Engineer: The target is the flagellar protein FliT from Spongiibacter: MSIMNFRYQDVMSPRQRELKSLLDLSEQVLSFAELGDWGSAVKLQRHRRASMEEFFAQGCSAGESEQVASVIKYILDIDQQVSDVLYGYRNKLVQESGLASRNIRQLDNYISNSL

The starting binder is a nanobody: QVQLQESGGGLVQPGGSLRLSCAASGDNIIINSAGWYRQAPGHQRELVAVKLPDDDEIYTESVKGRFTISRDNARKMVYLQMNSLKPEDTAVYYCNAIVRPRGASSGGKDEYWGQGTQVTVSS

Where do they meet?

Analyst: On a helical surface of FliT. Numbering runs sequentially along each chain, with no antibody scheme. The binder's CDR2 loop lies against target F32, K43, L44 and H47, its CDR3 loop forms salt bridges with target R17 and E54, and its framework reaches target Q28 and D37. All structures and binding changes here are computed predictions, not measurements.

Engineer: Binder I58, in CDR2, rests against target F32, K43 and L44. Should I expect I58M to boost binding?

Analyst: No, expect a steep decline. The binder can no longer be placed reliably on the target. Methionine is also hydrophobic, so this patch may prefer a compact, branched side chain to a long, flexible one. The starting design remains the incumbent, the best so far and the base for each variant.

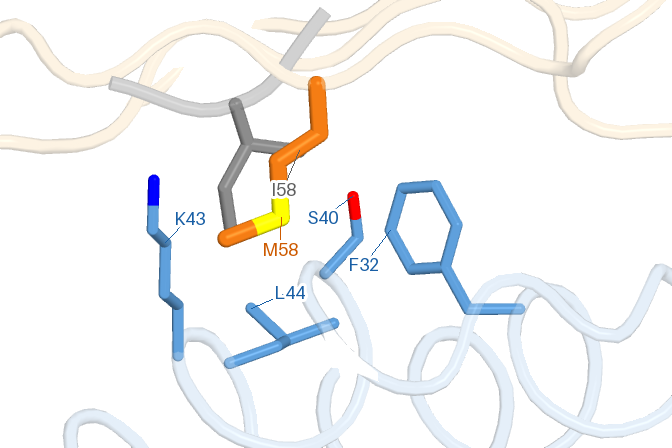
Binder I58M, with the old side chain gray, the new one orange, and target F32, S40, K43 and L44 blue. Here and below, any dashes link polar atoms that lie close in one sampled model; the text counts only contacts that most of the models share.

Engineer: Binder P53, also in CDR2, touches target H47. Is P53Q predicted to make a better or a worse binder?

Analyst: Neither; predicted binding stays comparable. Glutamine makes no lasting contact, while binder D56 gains a salt bridge to target R46. Either the proline contact matters little or the new bridge offsets its loss. The incumbent stays.

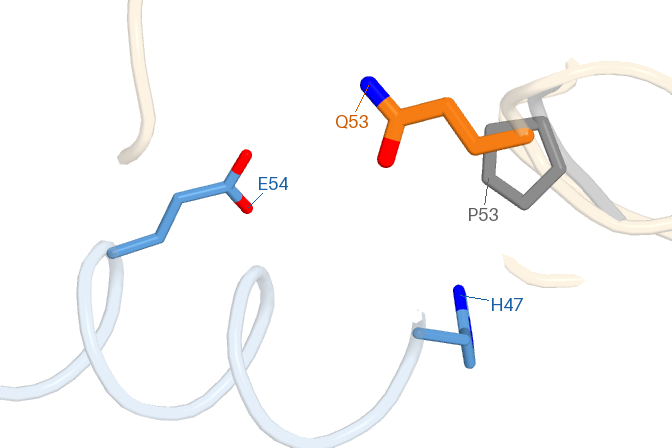
Binder P53Q near target H47 and E54.

Engineer: In CDR2, binder D56 leans on target K43, and I58 on F32, K43 and L44. What is the expected outcome of D56K+I58V?

Analyst: Greatly diminished binding is expected, with no dependable bound arrangement. A lysine next to target K43 could be repelled, but this variant cannot separate the two substitutions. The pair is dropped.

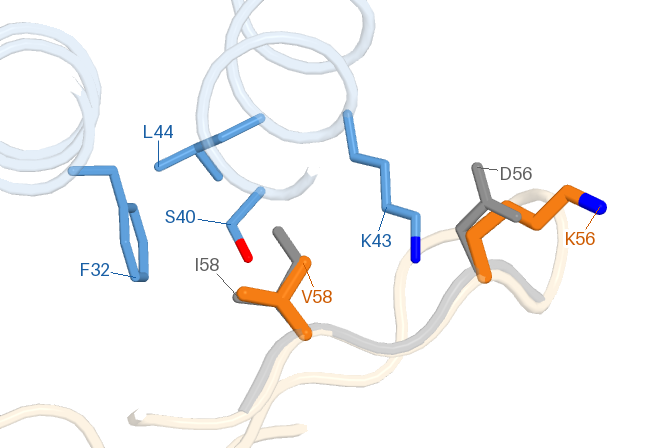
Binder D56K+I58V laid onto the incumbent's pose, with target F32, S40, K43 and L44.

Engineer: Binder D110, in CDR3, lies against target R17 and forms a salt bridge with it. If the binder carried D110Y, would predicted binding get stronger?

Analyst: No, it is predicted to weaken sharply, and the binder's position becomes uncertain. Tyrosine removes the charge that pairs with the arginine and adds a bulky ring, and either could hurt.

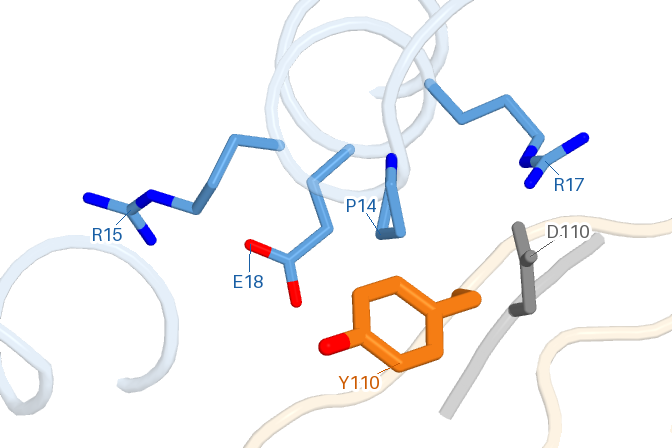
Binder D110Y among target P14, R15, R17 and E18.

Engineer: Binder S106, in CDR3, contacts target E54. Going by predicted affinity, is S106N worth synthesizing?

Analyst: No, it is predicted to bind worse. N106 makes a backbone hydrogen bond to target Q58 in place of the E54 contact. The small serine may suit this stretch of loop better, though the contacts do not clearly explain the loss.

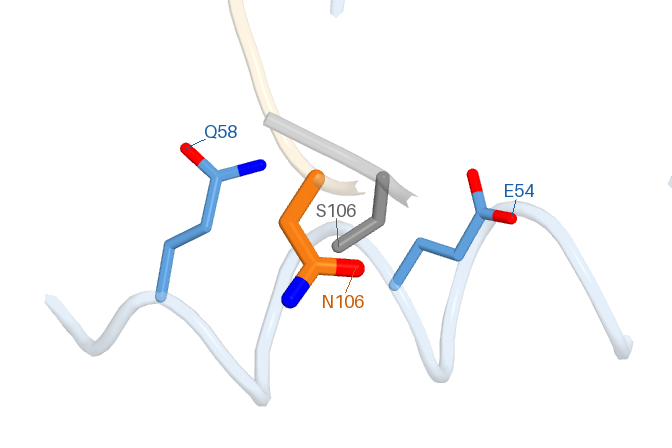
Binder S106N with target E54 and Q58.

Engineer: Back to binder D110, the salt-bridge partner of target R17. Should I expect D110N to boost binding?

Analyst: No, expect a large decline, with no trustworthy placement. Asparagine is nearly the size of aspartate but neutral. Together with the tyrosine result, this suggests that the negative charge facing R17 is what matters. D110 stays.

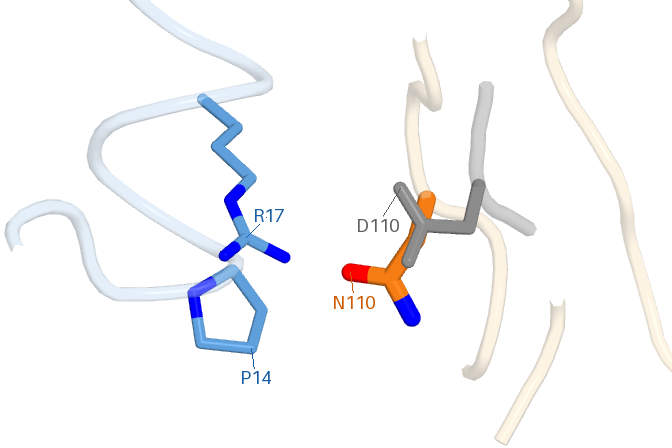
Binder D110N beside target P14 and R17.

Engineer: Binder Y112, in CDR3, has no consistent contact with the target. Is Y112W expected to make a better or a worse binder?

Analyst: A better binder, by prediction. W112 lies against target Q9 and R17, and the binder shifts on the surface. Binder R45 now meets target F6, binder I98 meets target S21, and binder D56 forms a salt bridge with target K43. The larger ring plausibly spans a gap that tyrosine cannot, and its broad face suits an arginine neighbor. Y112W becomes the incumbent.

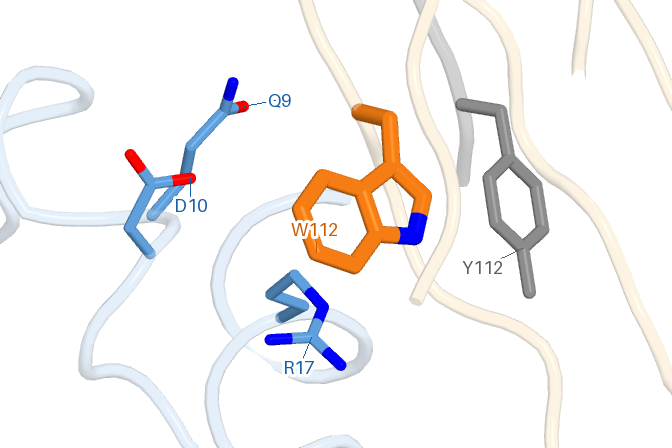
Binder Y112W with target Q9, D10 and R17.

Engineer: Binder L52, in CDR2, nestles against target K43 and H47. What is the expected outcome of L52H?

Analyst: Predicted binding is much weaker than the incumbent's, and no clear docking emerges. Leucine can cover the hydrocarbon stem of K43 and the ring of H47, a job that a rigid, polar histidine may do poorly.

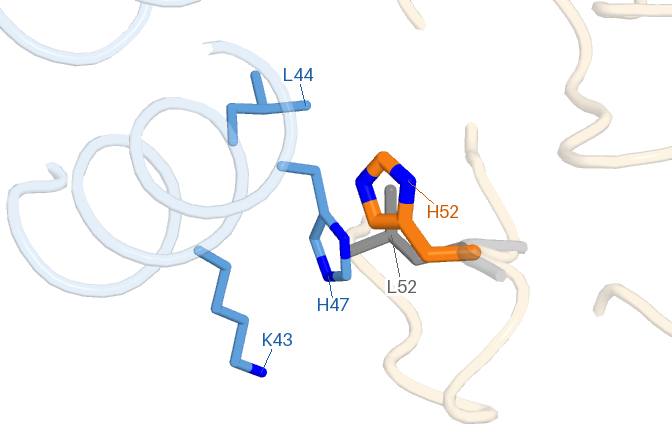
Binder L52H laid onto the incumbent's pose, with target K43, L44 and H47.

Engineer: Binder D56 now both touches target K43 and pairs with its charge. With D56N, would computed binding get stronger?

Analyst: No, modelled binding weakens greatly, and the complex is too uncertain to read contacts from. Since the shape hardly changes, the likely cause is the loss of negative charge near K43.

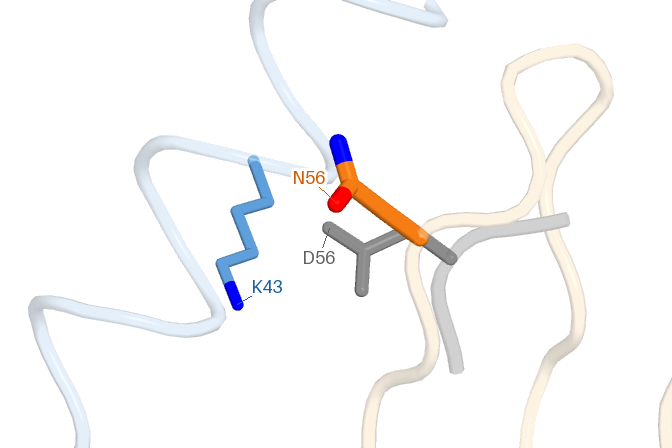
Binder D56N next to target K43.

Engineer: Binder W112 lies against target Q9 and R17. Does the predicted affinity of W112Q make it worth synthesizing?

Analyst: No, it is expected to bind far worse. Glutamine only grazes R17, and the contacts that came with tryptophan disappear: binder R45 with target F6, binder I98 with target S21, and binder D56's salt bridge to target K43. The large ring appears to support the seating of the whole binder.

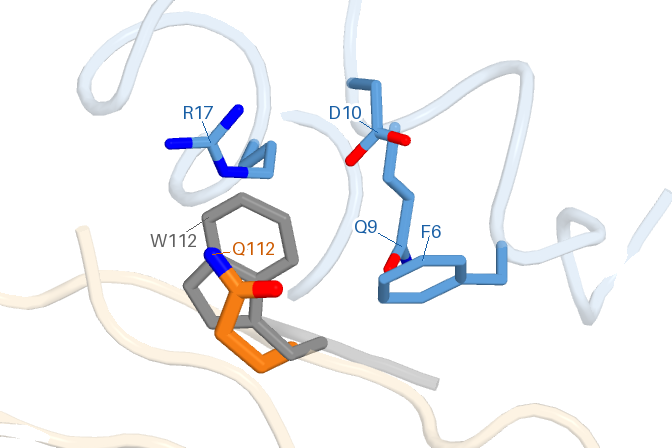
Binder W112Q with target F6, Q9, D10 and R17.

Engineer: Returning to binder L52, against target K43 and H47, should I expect L52E to boost binding?

Analyst: No, expect a severe decline, with no settled binding geometry. Glutamate could in principle pair with K43, but partly burying a charge in place of a nonpolar contact probably costs more than it returns.

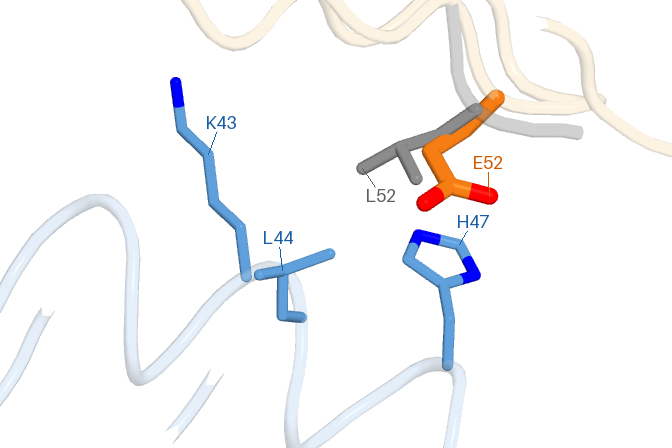
Binder L52E superimposed on the incumbent's pose, with target K43, L44 and H47.

Engineer: And binder W112, on target Q9 and R17: is W112E predicted to make a better or a worse binder?

Analyst: A far worse one in the prediction, which cannot position it reliably. A charge complementary to R17 seems no replacement for a broad aromatic surface. W112 stays.

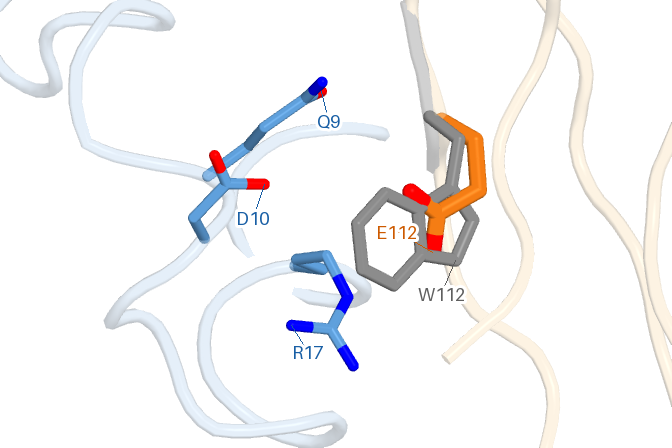
Binder W112E laid onto the incumbent's pose, with target Q9, D10 and R17.

Engineer: Binder K109, in CDR3, forms a salt bridge with target E54. What is the expected outcome of K109E?

Analyst: Computed binding is greatly diminished, without a well-defined complex. The substitution removes the bridge and also puts an acid near target E54 and E18, so repulsion is a plausible cause. It does not tell us what the bridge alone is worth.

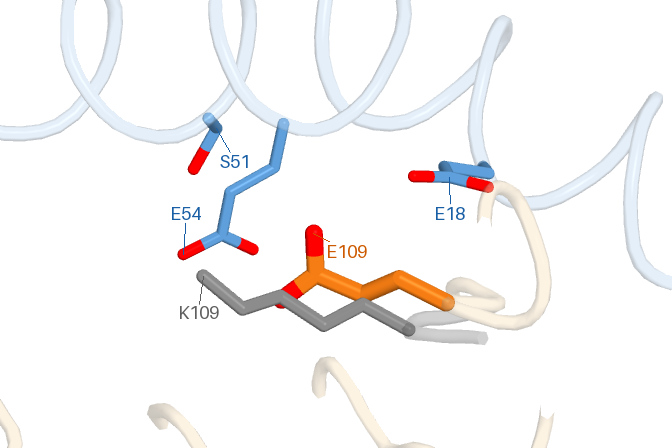
Binder K109E overlaid on the incumbent's pose, with target E18, S51 and E54.

Engineer: Binder I58 contacts target F32, K43 and L44, and binder I98, in CDR3, contacts target S21. With I58V+I98T, would modelled binding get stronger?

Analyst: Yes, it is predicted to get stronger. V58 keeps those neighbors and adds target S40, while T98 only brushes S21. Binder D56 loses its salt bridge to target K43, so that exact pairing seems dispensable. Valine keeps isoleucine's branching in a smaller side chain, which may fit well, but neither substitution can take the credit alone. The result does cast more suspicion on D56K in the earlier pair. The incumbent is now I58V+I98T+Y112W.

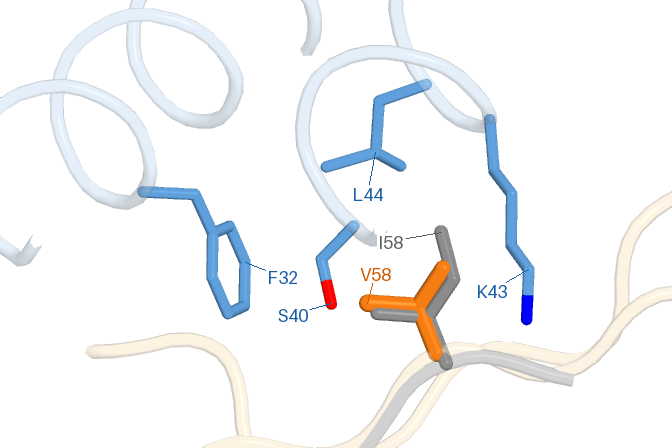
Binder I58V with target F32, S40, K43 and L44.

Engineer: Binder N32, in CDR1, only skims target H47. Judging by expected affinity, is N32D worth synthesizing?

Analyst: Probably not; computed binding looks unchanged. D32 is just as marginal against H47, and binder K109 gains a hydrogen bond to target S51 without evident benefit. The position may be too peripheral for the charge to count. The incumbent stays.

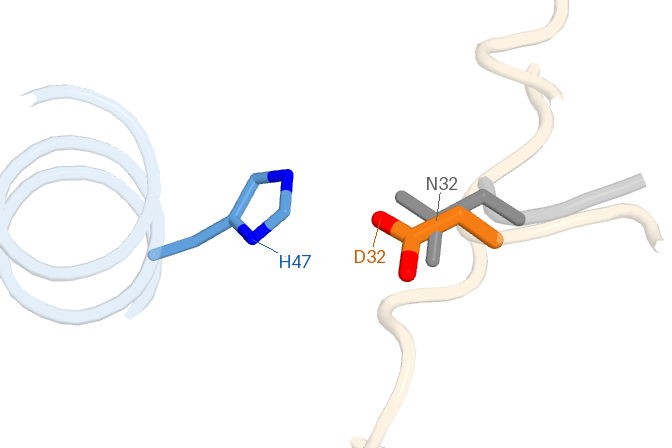
Binder N32D near target H47.

Engineer: Binder S33, in CDR1, grazes target H47, and binder P53 rests on it. Should I expect S33A+P53N to boost binding?

Analyst: No, expect a large decline. A33 still grazes H47, but N53 holds no stable contact. Binder L52 gains contact with target L44, and binder E111 a backbone hydrogen bond to target R17. Against that, binder L47 leaves target F32, binder V58 leaves target L44, and binder E57 loses its backbone hydrogen bond to target K43. CDR2 may be seated less well. Since P53Q is tolerated in the starting design, losing proline need not be the cause, and neither substitution can be singled out.

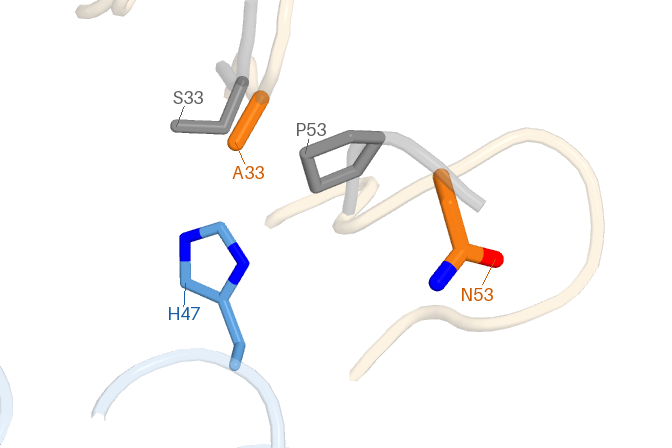
Binder S33A+P53N around target H47.

Engineer: Binder K109 still pairs with target E54. Is K109A expected to make a better or a worse binder?

Analyst: A better binder is predicted. A109 makes only faint contact with target E18 and E54, but binder R100 takes over the salt bridge to E54. Binder D110 also reaches target E18, and binder E111 forms a backbone-to-backbone hydrogen bond with target R17. A small neutral residue may let CDR3 settle closer, without the repulsion that glutamate would bring. K109A joins the incumbent.

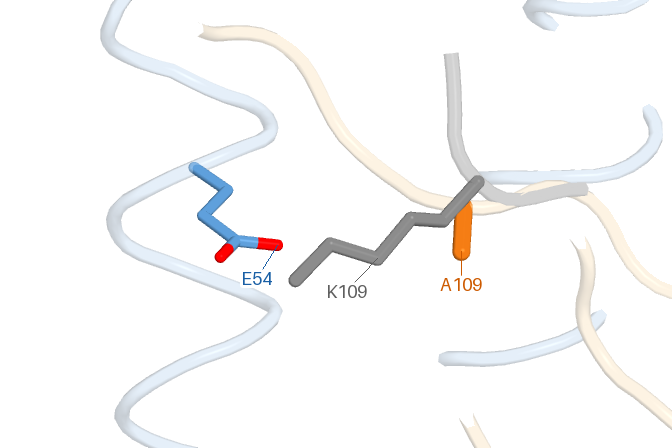
Binder K109A near target E54.

Engineer: In CDR2, binder D56 touches target K43, while binder Y59 lightly brushes target F32, D37 and S40. What is the expected outcome of D56G+Y59L?

Analyst: Much poorer binding is predicted, with no credible docking. Glycine removes the acid near K43 and may loosen the loop, while leucine removes a ring that could support it. Their effects cannot be separated, and neither is kept.

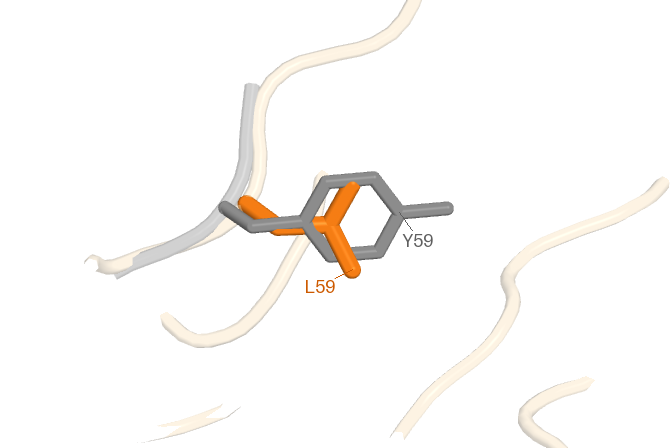
Binder Y59L laid onto the incumbent's pose, with no target residue close enough to draw.

Engineer: Binder L52 still sits against target K43 and H47. With L52Q, would predicted binding get stronger?

Analyst: No, expect it to weaken greatly, leaving the binder's placement unresolved. Neutral glutamine fares like histidine and glutamate, which points to the loss of leucine's nonpolar surface as the shared problem.

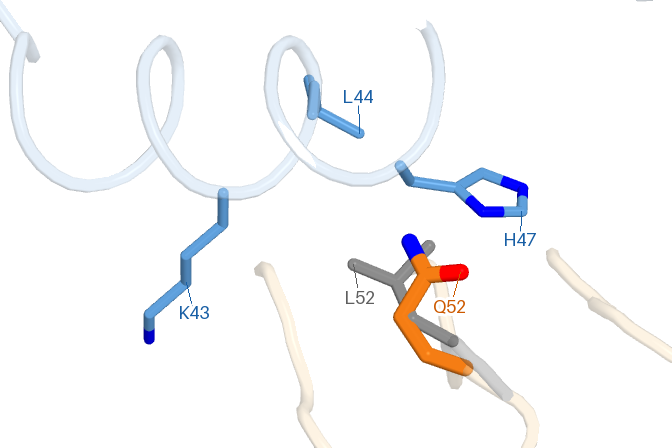
Binder L52Q overlaid on the incumbent's pose, with target K43, L44 and H47.

Engineer: Which design is best overall?

Analyst: The one carrying I58V+I98T+K109A+Y112W. It is predicted to bind far better than the start, with a confidently modelled interface: QVQLQESGGGLVQPGGSLRLSCAASGDNIIINSAGWYRQAPGHQRELVAVKLPDDDEVYTESVKGRFTISRDNARKMVYLQMNSLKPEDTAVYYCNATVRPRGASSGGADEWWGQGTQVTVSS

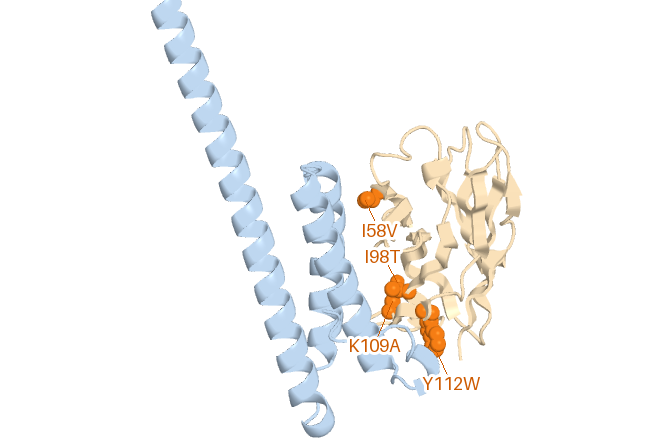
The whole final complex, with the target pale blue, the binder pale orange, and side chains that differ from the start as orange spheres.

Engineer: So what does this target want from a binder?

Analyst: The predictions favor two main contact regions. In CDR2, they favor leucine at binder 52 against target K43 and H47, a branched hydrophobic residue at 58 against target F32, K43 and L44, and aspartate at 56 near K43. In CDR3, they favor surrounding target R17 with aspartate at binder 110 and tryptophan at 112. Alanine suits position 109, with binder R100 pairing with target E54, while the gain from V58 and T98 is seen only as a pair.

Other modelled contacts are untested by substitution. These include binder R45 and W113 against target F6, binder Y37 and L47 against target Q28, and salt bridges from binder K64 to target D37 and from binder E111 to target K20.

The predictions argue against polar residues at binder 52, methionine at 58, removing the charge at 56 or 110, asparagine at 106, an acid at 109, and glutamine or glutamate at 112. They also disfavor the combinations S33A+P53N, D56K+I58V and D56G+Y59L.